# Reshaping a minibinder interface on CheY

The target is the chemotaxis protein CheY from Pontibacillus. Its site combines exposed hydrophobic side chains on a helix with neighboring loops and several charged residues.

Target sequence: MYSVMLVDDSKLTRSFLKDQLTNSNYHVIAEAADGLEAIELFRLHKPDVTVLDIMIPYYCGMSCLRKMLEIDPTSSIIMCSSIGQQYHIQQSLCLGAKDYIVKPQFNSLKTVLDNVISSI

Starting 72-residue minibinder: QRLPSIESLVYFYEAAMTGLGFSDEEVRADFRKYIREAGLGRRQLRDAEAYFAANPDNPAARLMYEVLREAF

The two are predicted to dock like this:
Amino acid sequence: MYSVMLVDDSKLTRSFLKDQLTNSNYHVIAEAADGLEAIELFRLHKPDVTVLDIMIPYYCGMSCLRKMLEIDPTSSIIMCSSIGQQYHIQQSLCLGAKDYIVKPQFNSLKTVLDNVISSI
Amino acid sequence: QRLPSIESLVYFYEAAMTGLGFSDEEVRADFRKYIREAGLGRRQLRDAEAYFAANPDNPAARLMYEVLREAF
């Protein structure tokens, strides 16, 4: 069983992401609605995987990605964002994100997580 | 620029409304945010109008057309 943290300011999005993980090897151990909360919970829970939005209050998702990998370079972080431009996708991957999901393509979440975990 | 089809957005928001029980107001608020973040424009408004015309009984189709129309 792998632990997952969800970072998104939308309750609708977090509910959909949790629904995608129902009856899976993943369980959601933390949810954050802004970037400062996300960093705090990341340190506390040390999730196996973080699903991270870019457009969040206070401390944007790109800054969260950078900071989380500074705290734990081995952590798996997957971006999940409404921003679909190739520049932002490539920037995230260059910073160390394992994959990038463009909203609303949430049905790929479990497959993306399985691929990231199996690539060890 | 790769933007999702109107069909995929309708599928998502219809599932939110009917499957997860989100209210009309909650879905409208989320879609307004999505329009700005994803950069939906007049092409998506036209596609939403056509989709709603073809699927008038779909509550998400109506909602998306109305929200896009108020945005533009």

All structures and outcomes here are computed, and none comes from an experiment. Each mutant is built on and compared with the working design, the best so far. Mutations always refer to the binder.

## Helix 1 and its neighbors

The first mutant combines F12R, L20E, K33R and A60V. Binder F12 rests against target L12, F16, P104 and F106, L20 against target S15 and F16, and K33 pairs with target D9; A60 has no steady contact. The set is predicted to be strongly deleterious. No reliable pose emerges, plausibly because two charges land on a largely nonpolar surface.

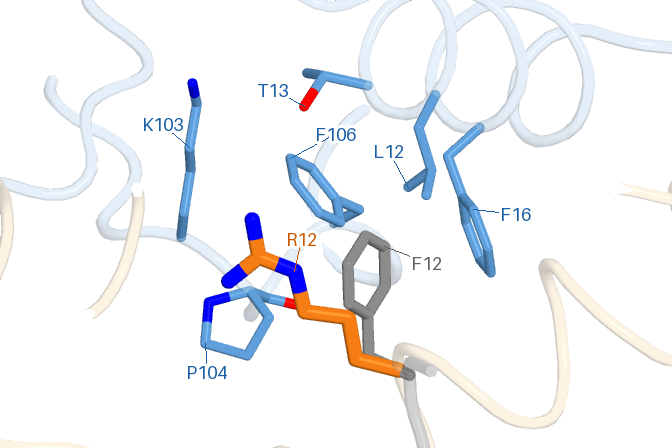
F12R on the earlier pose near target L12, F16, P104 and F106, with the old side chain gray, the new one orange and target residues blue. Each close-up shows one of several predicted models, with close polar atoms joined by dashes; the discussion ignores those that don't recur across predictions.

L20D alone replaces the leucine lying against target S15 and F16. It is expected to hurt. The aspartate hydrogen-bonds to target S15, but that probably cannot repay losing the F16 contact and approaching the negative charge of target D19.

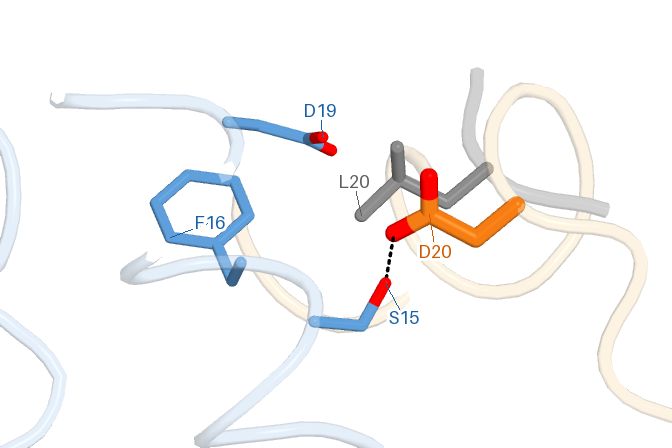
L20D beside target S15, F16 and D19.

Next come Q1H, F22Y, E26K and K33Q. Q1 hydrogen-bonds to target Q85, F22 covers target K11, L12 and S15, K33 pairs with target D9, and E26 has no steady partner. This mutant is far inferior by the score and cannot be placed confidently. Losing the salt bridge may contribute.

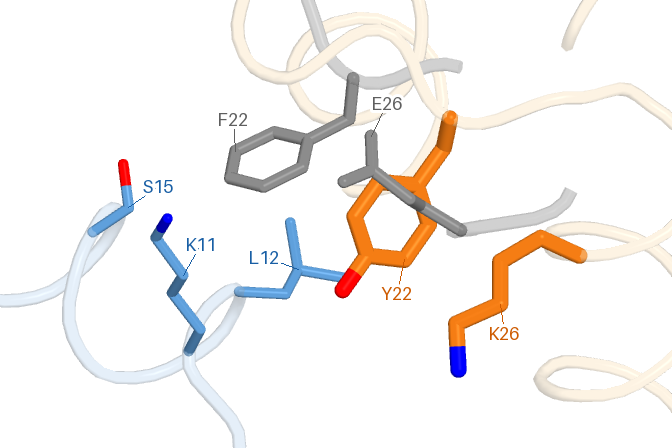
F22Y and E26K near target K11, L12 and S15.

A16I enlarges a small side chain that touches target L12 and F16. The mutation is predicted to be beneficial and joins the working design. Isoleucine keeps both partners and probably fills the space between them better. Binder V27 also gains contact with target L12, although F12 loses it and Q1 gives up its hydrogen bond.

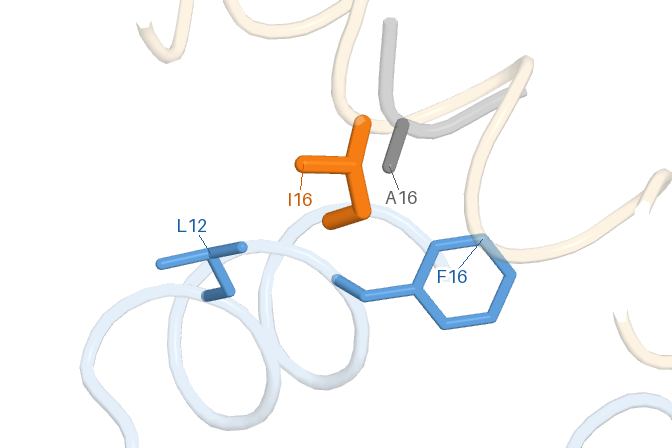
A16I against target L12 and F16.

## Across helices 1 and 2

A15V and Y34M arrive together. A15 touches target F16, while Y34 contacts target S82 and K103 and hydrogen-bonds to the latter's backbone. The pair is expected to help, and both are carried forward. V15 stays on target F16, now joined by binder Y11, whereas M34 only grazes the tyrosine's partners. Binder R2 gains a backbone hydrogen bond to target G84 and contact with V102, while V27 eases off target L12. Better coverage of F16 may explain the gain, but neither mutation is isolated.

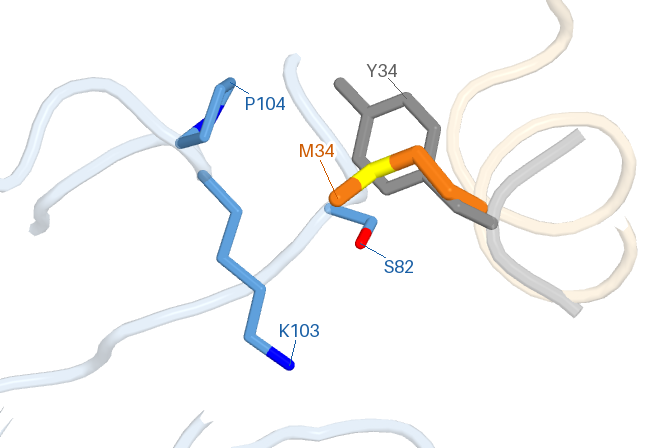
Y34M beside target S82, K103 and P104.

Another mutant carries F12Q, F22Y, M34Q and E37K. The phenylalanines cover the target's F16 and L12 patches respectively, M34 brushes target S82 and K103, and E37 leans on target M55. Together, these are expected to hurt badly. K37 forms salt bridges with target D9 and D53 but approaches positive K103, and binder K33 loses its own bridge. Y22 hydrogen-bonds to target S15, Q34 has no steady contact, and Q12 misses target F106. The new polar contacts apparently cannot offset the losses.

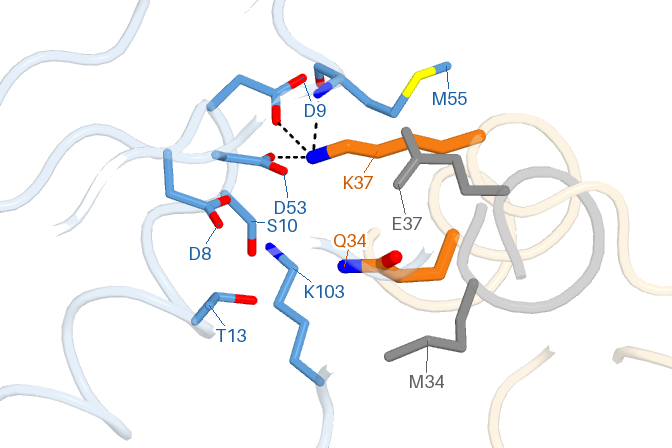
E37K and M34Q near target D9, D53, M55 and K103.

L20F, F22V, E26Y and K33Y alter two hydrophobic contacts around target S15 and two salt bridges, since E26 now pairs with target K11 as K33 does with target D9. The result is far inferior by the score, with no dependable pose. Lost charge pairing and mismatched side-chain sizes are both plausible causes.

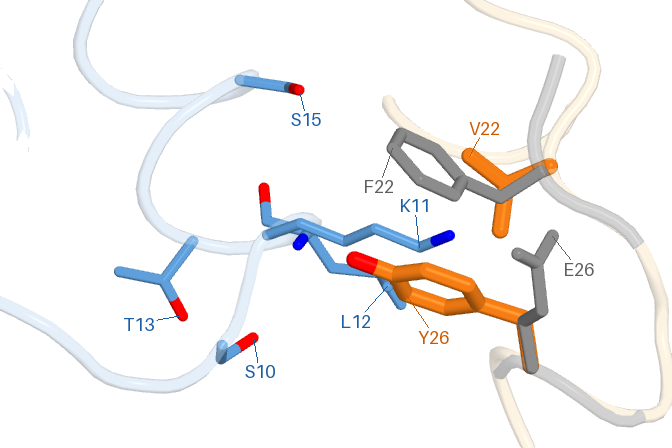
E26Y and F22V on the earlier pose near target K11, L12 and S15.

## The N-terminal loop and the helical face

R2N changes the residue touching target V102 and bonding to the backbone of G84. It is predicted to be neutral and is not kept. N2 has no steady contact here, suggesting that these loop interactions contribute little.

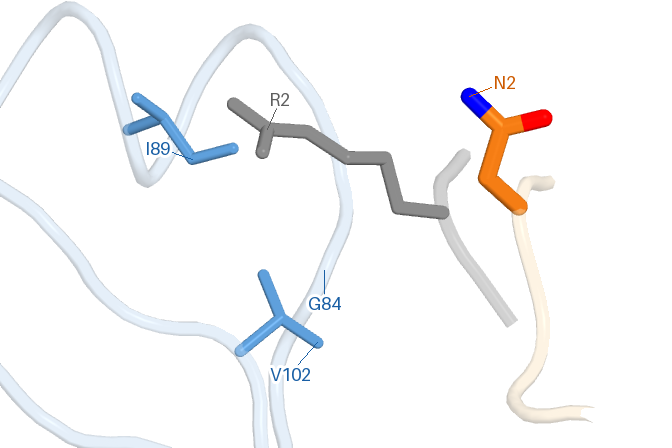
R2N near target G84, I89 and V102.

F12V, V15L and I16L reshape three residues around target F16, while E37Y changes the one on target M55. The combination is predicted to be highly deleterious, and its placement is uncertain. All three helix 1 replacements remain hydrophobic, so shape may matter, though the tyrosine could also be responsible.

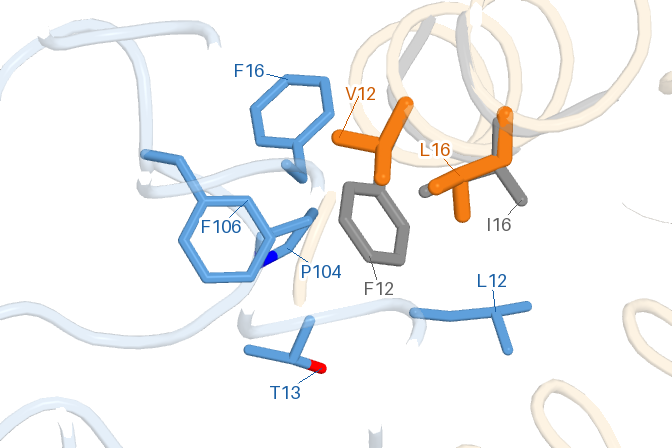
F12V and I16L near target L12, F16, P104 and F106.

The next set is Y11M, L20S, D30P and E37K. Y11 and L20 share target F16, D30 hydrogen-bonds to target S10 and touches L12, and E37 meets target M55. These mutations are expected to hurt severely. No convincing complex results; reduced packing and a proline inside helix 2 are likely liabilities.

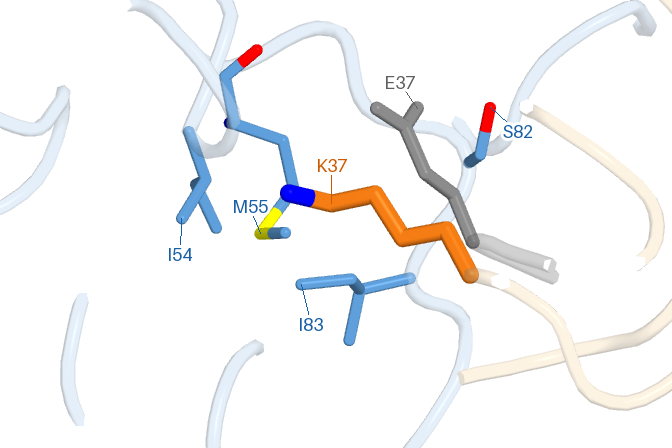
E37K on the earlier pose near target M55, S82 and I83.

Q1F, F12A, D30H and E37D replace residues touching target Q85, the F16 patch, S10 and M55, respectively. By the score, this mutant is far inferior. It has no trustworthy pose, perhaps because alanine leaves a gap where the aromatic ring sat.

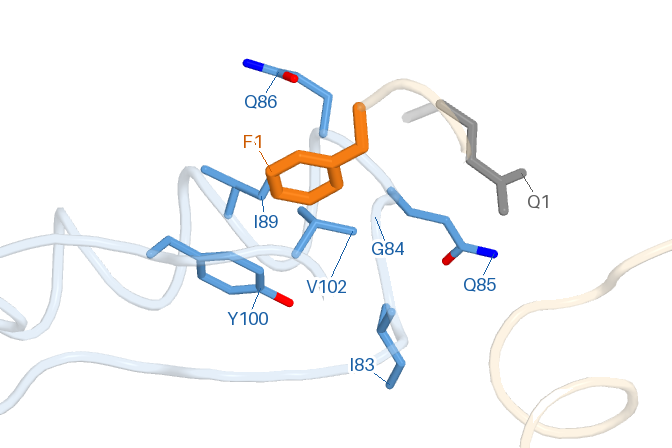
Q1F on the earlier pose near target G84, Q85 and V102.

F12L and D30P change the ring against target F16, P104 and F106 and the aspartate bonded to target S10. The pair is predicted to be strongly deleterious, leaving the pose unresolved. Leucine lacks the ring's flat surface, and proline cannot donate a helical backbone hydrogen bond, so either could be at fault.

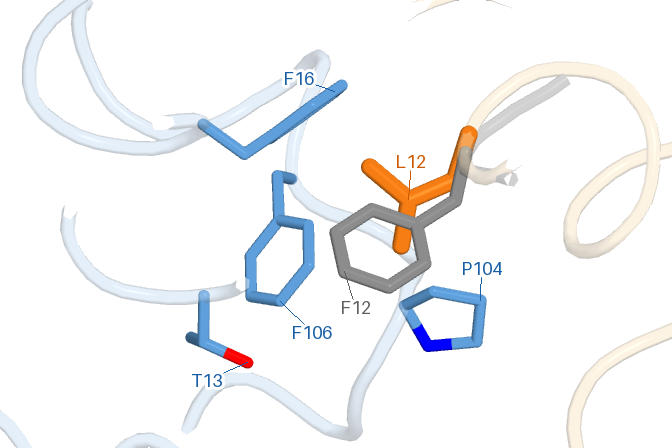
F12L on the earlier pose near target F16, P104 and F106.

## Helix 4 and the contact helices

M64V alters a helix 4 residue with no steady target contact. It is expected to make little difference and is left behind. V64 also stays off the target, and the contacts gained by binder V27 and M34, with target L12 and K103, bring no evident benefit.

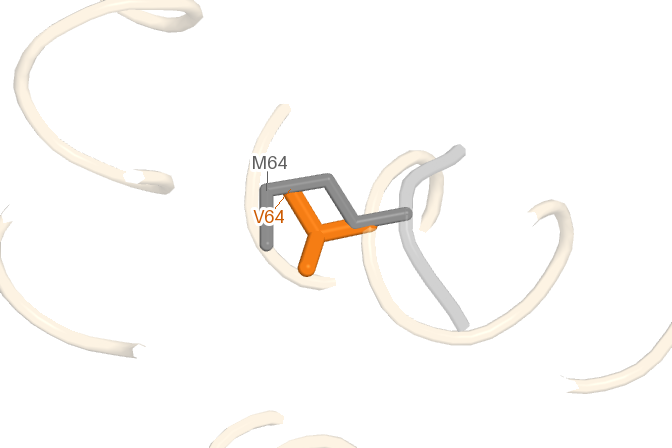
M64V, with no target residue close enough to draw.

E37W puts a bulky ring where glutamate touches target M55. This single mutation is expected to hurt greatly. Tryptophan still touches M55, so the contacts do not explain the drop; its size or the lost charge might.

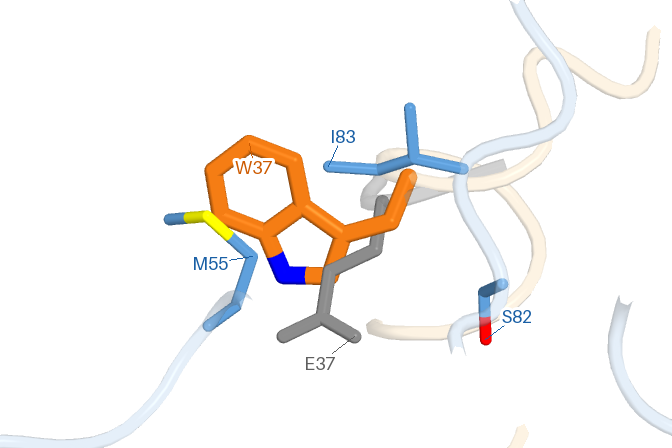
E37W beside target M55, S82 and I83.

V27Y enlarges a residue that just grazes target L12. The mutant is far inferior by the score and has no reliable pose. There may be too little room for an aromatic ring here.

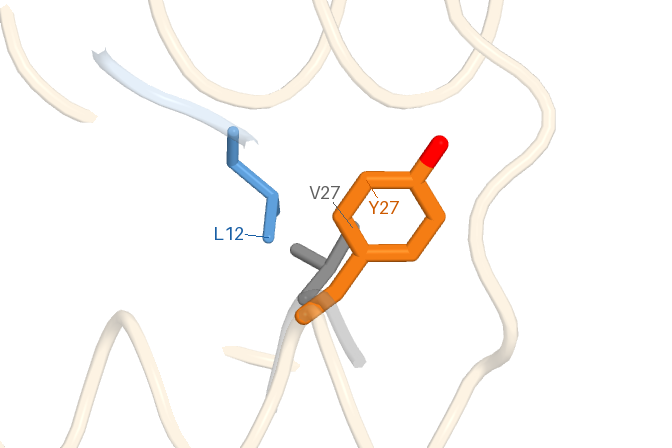
V27Y beside target L12.

F12R now appears alone, replacing the ring against target F16, P104 and F106. It is predicted to be severely deleterious. With no confident placement, the likeliest inference is that this nonpolar pocket accommodates a charged side chain poorly.

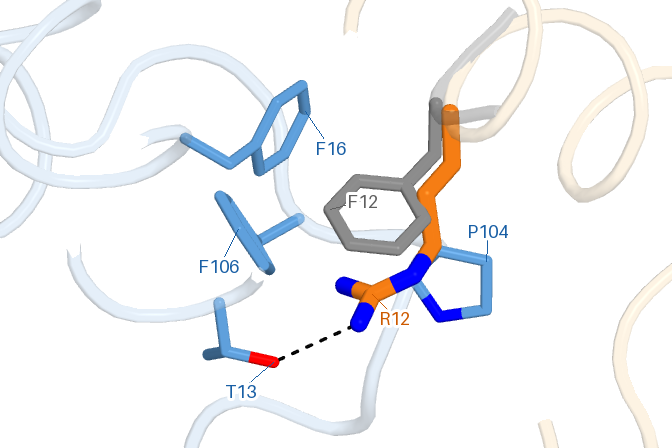
F12R near target T13, F16, P104 and F106.

## The rim of the site

V27M and M34Y change residues lightly touching target L12 and target S82 and K103, respectively. The pair is inferior by the score. M27 settles against target L12 and Y34 recovers its original contacts, while binder R2 loses target V102. These contacts do not readily explain the decline, though crowding at position 27 would fit V27Y too.

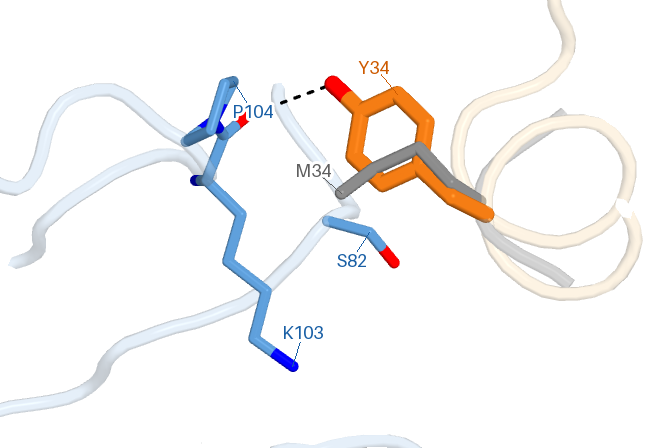
M34Y beside target S82, K103 and P104.

R2N, S8E, G19K and A48S come as a group. R2 contacts target G84 and V102, S8 skims target P104 and Q105, and G19 and A48 have no steady partners. The group is predicted to be beneficial, and all four are kept. E8 hydrogen-bonds to target Q105, K19 forms a salt bridge with target D19, N2 retains the loop contacts, and S48 stays off the target. Since R2N alone is neutral, the new polar pairs are the likeliest contributors, though neither is tested separately.

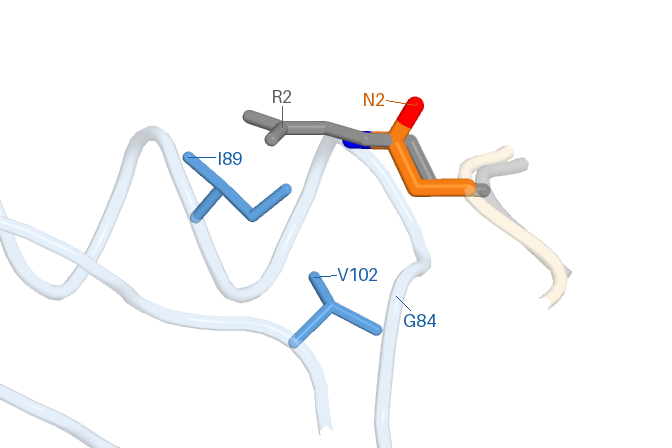
R2N near target G84, I89 and V102.

## What this target wants

The best design overall carries R2N, S8E, A15V, A16I, G19K, Y34M and A48S. It is far superior to the start by the score, and its predicted interface is confident.

Final sequence: QNLPSIEELVYFYEVIMTKLGFSDEEVRADFRKMIREAGLGRRQLRDSEAYFAANPDNPAARLMYEVLREAF

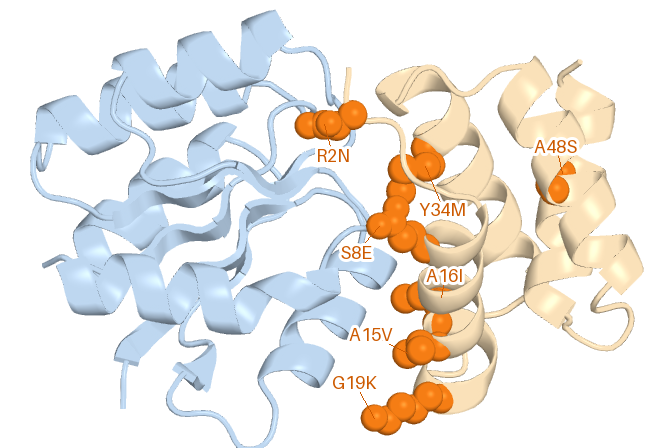
The final complex, with the target pale blue, the binder pale orange and side chains that differ from the start as orange spheres.

The predictions favor a hydrophobic face over target L12, F16, P104 and F106. On the binder, that means phenylalanine at 12, isoleucine at 16 and leucine at 20, supported by Y11, V15 and F22. Around this core, the favored design has complementary polar groups: binder E8, K19, D30 and K33 meet target Q105, D19, S10 and D9, respectively, though their support comes only from combined mutations.

The predictions argue against charge in the core, particularly arginine at binder position 12 or an acid at 20, and against bulky aromatics at 27 and 37. Proline in helix 2 is also suspect, although it is never tested alone.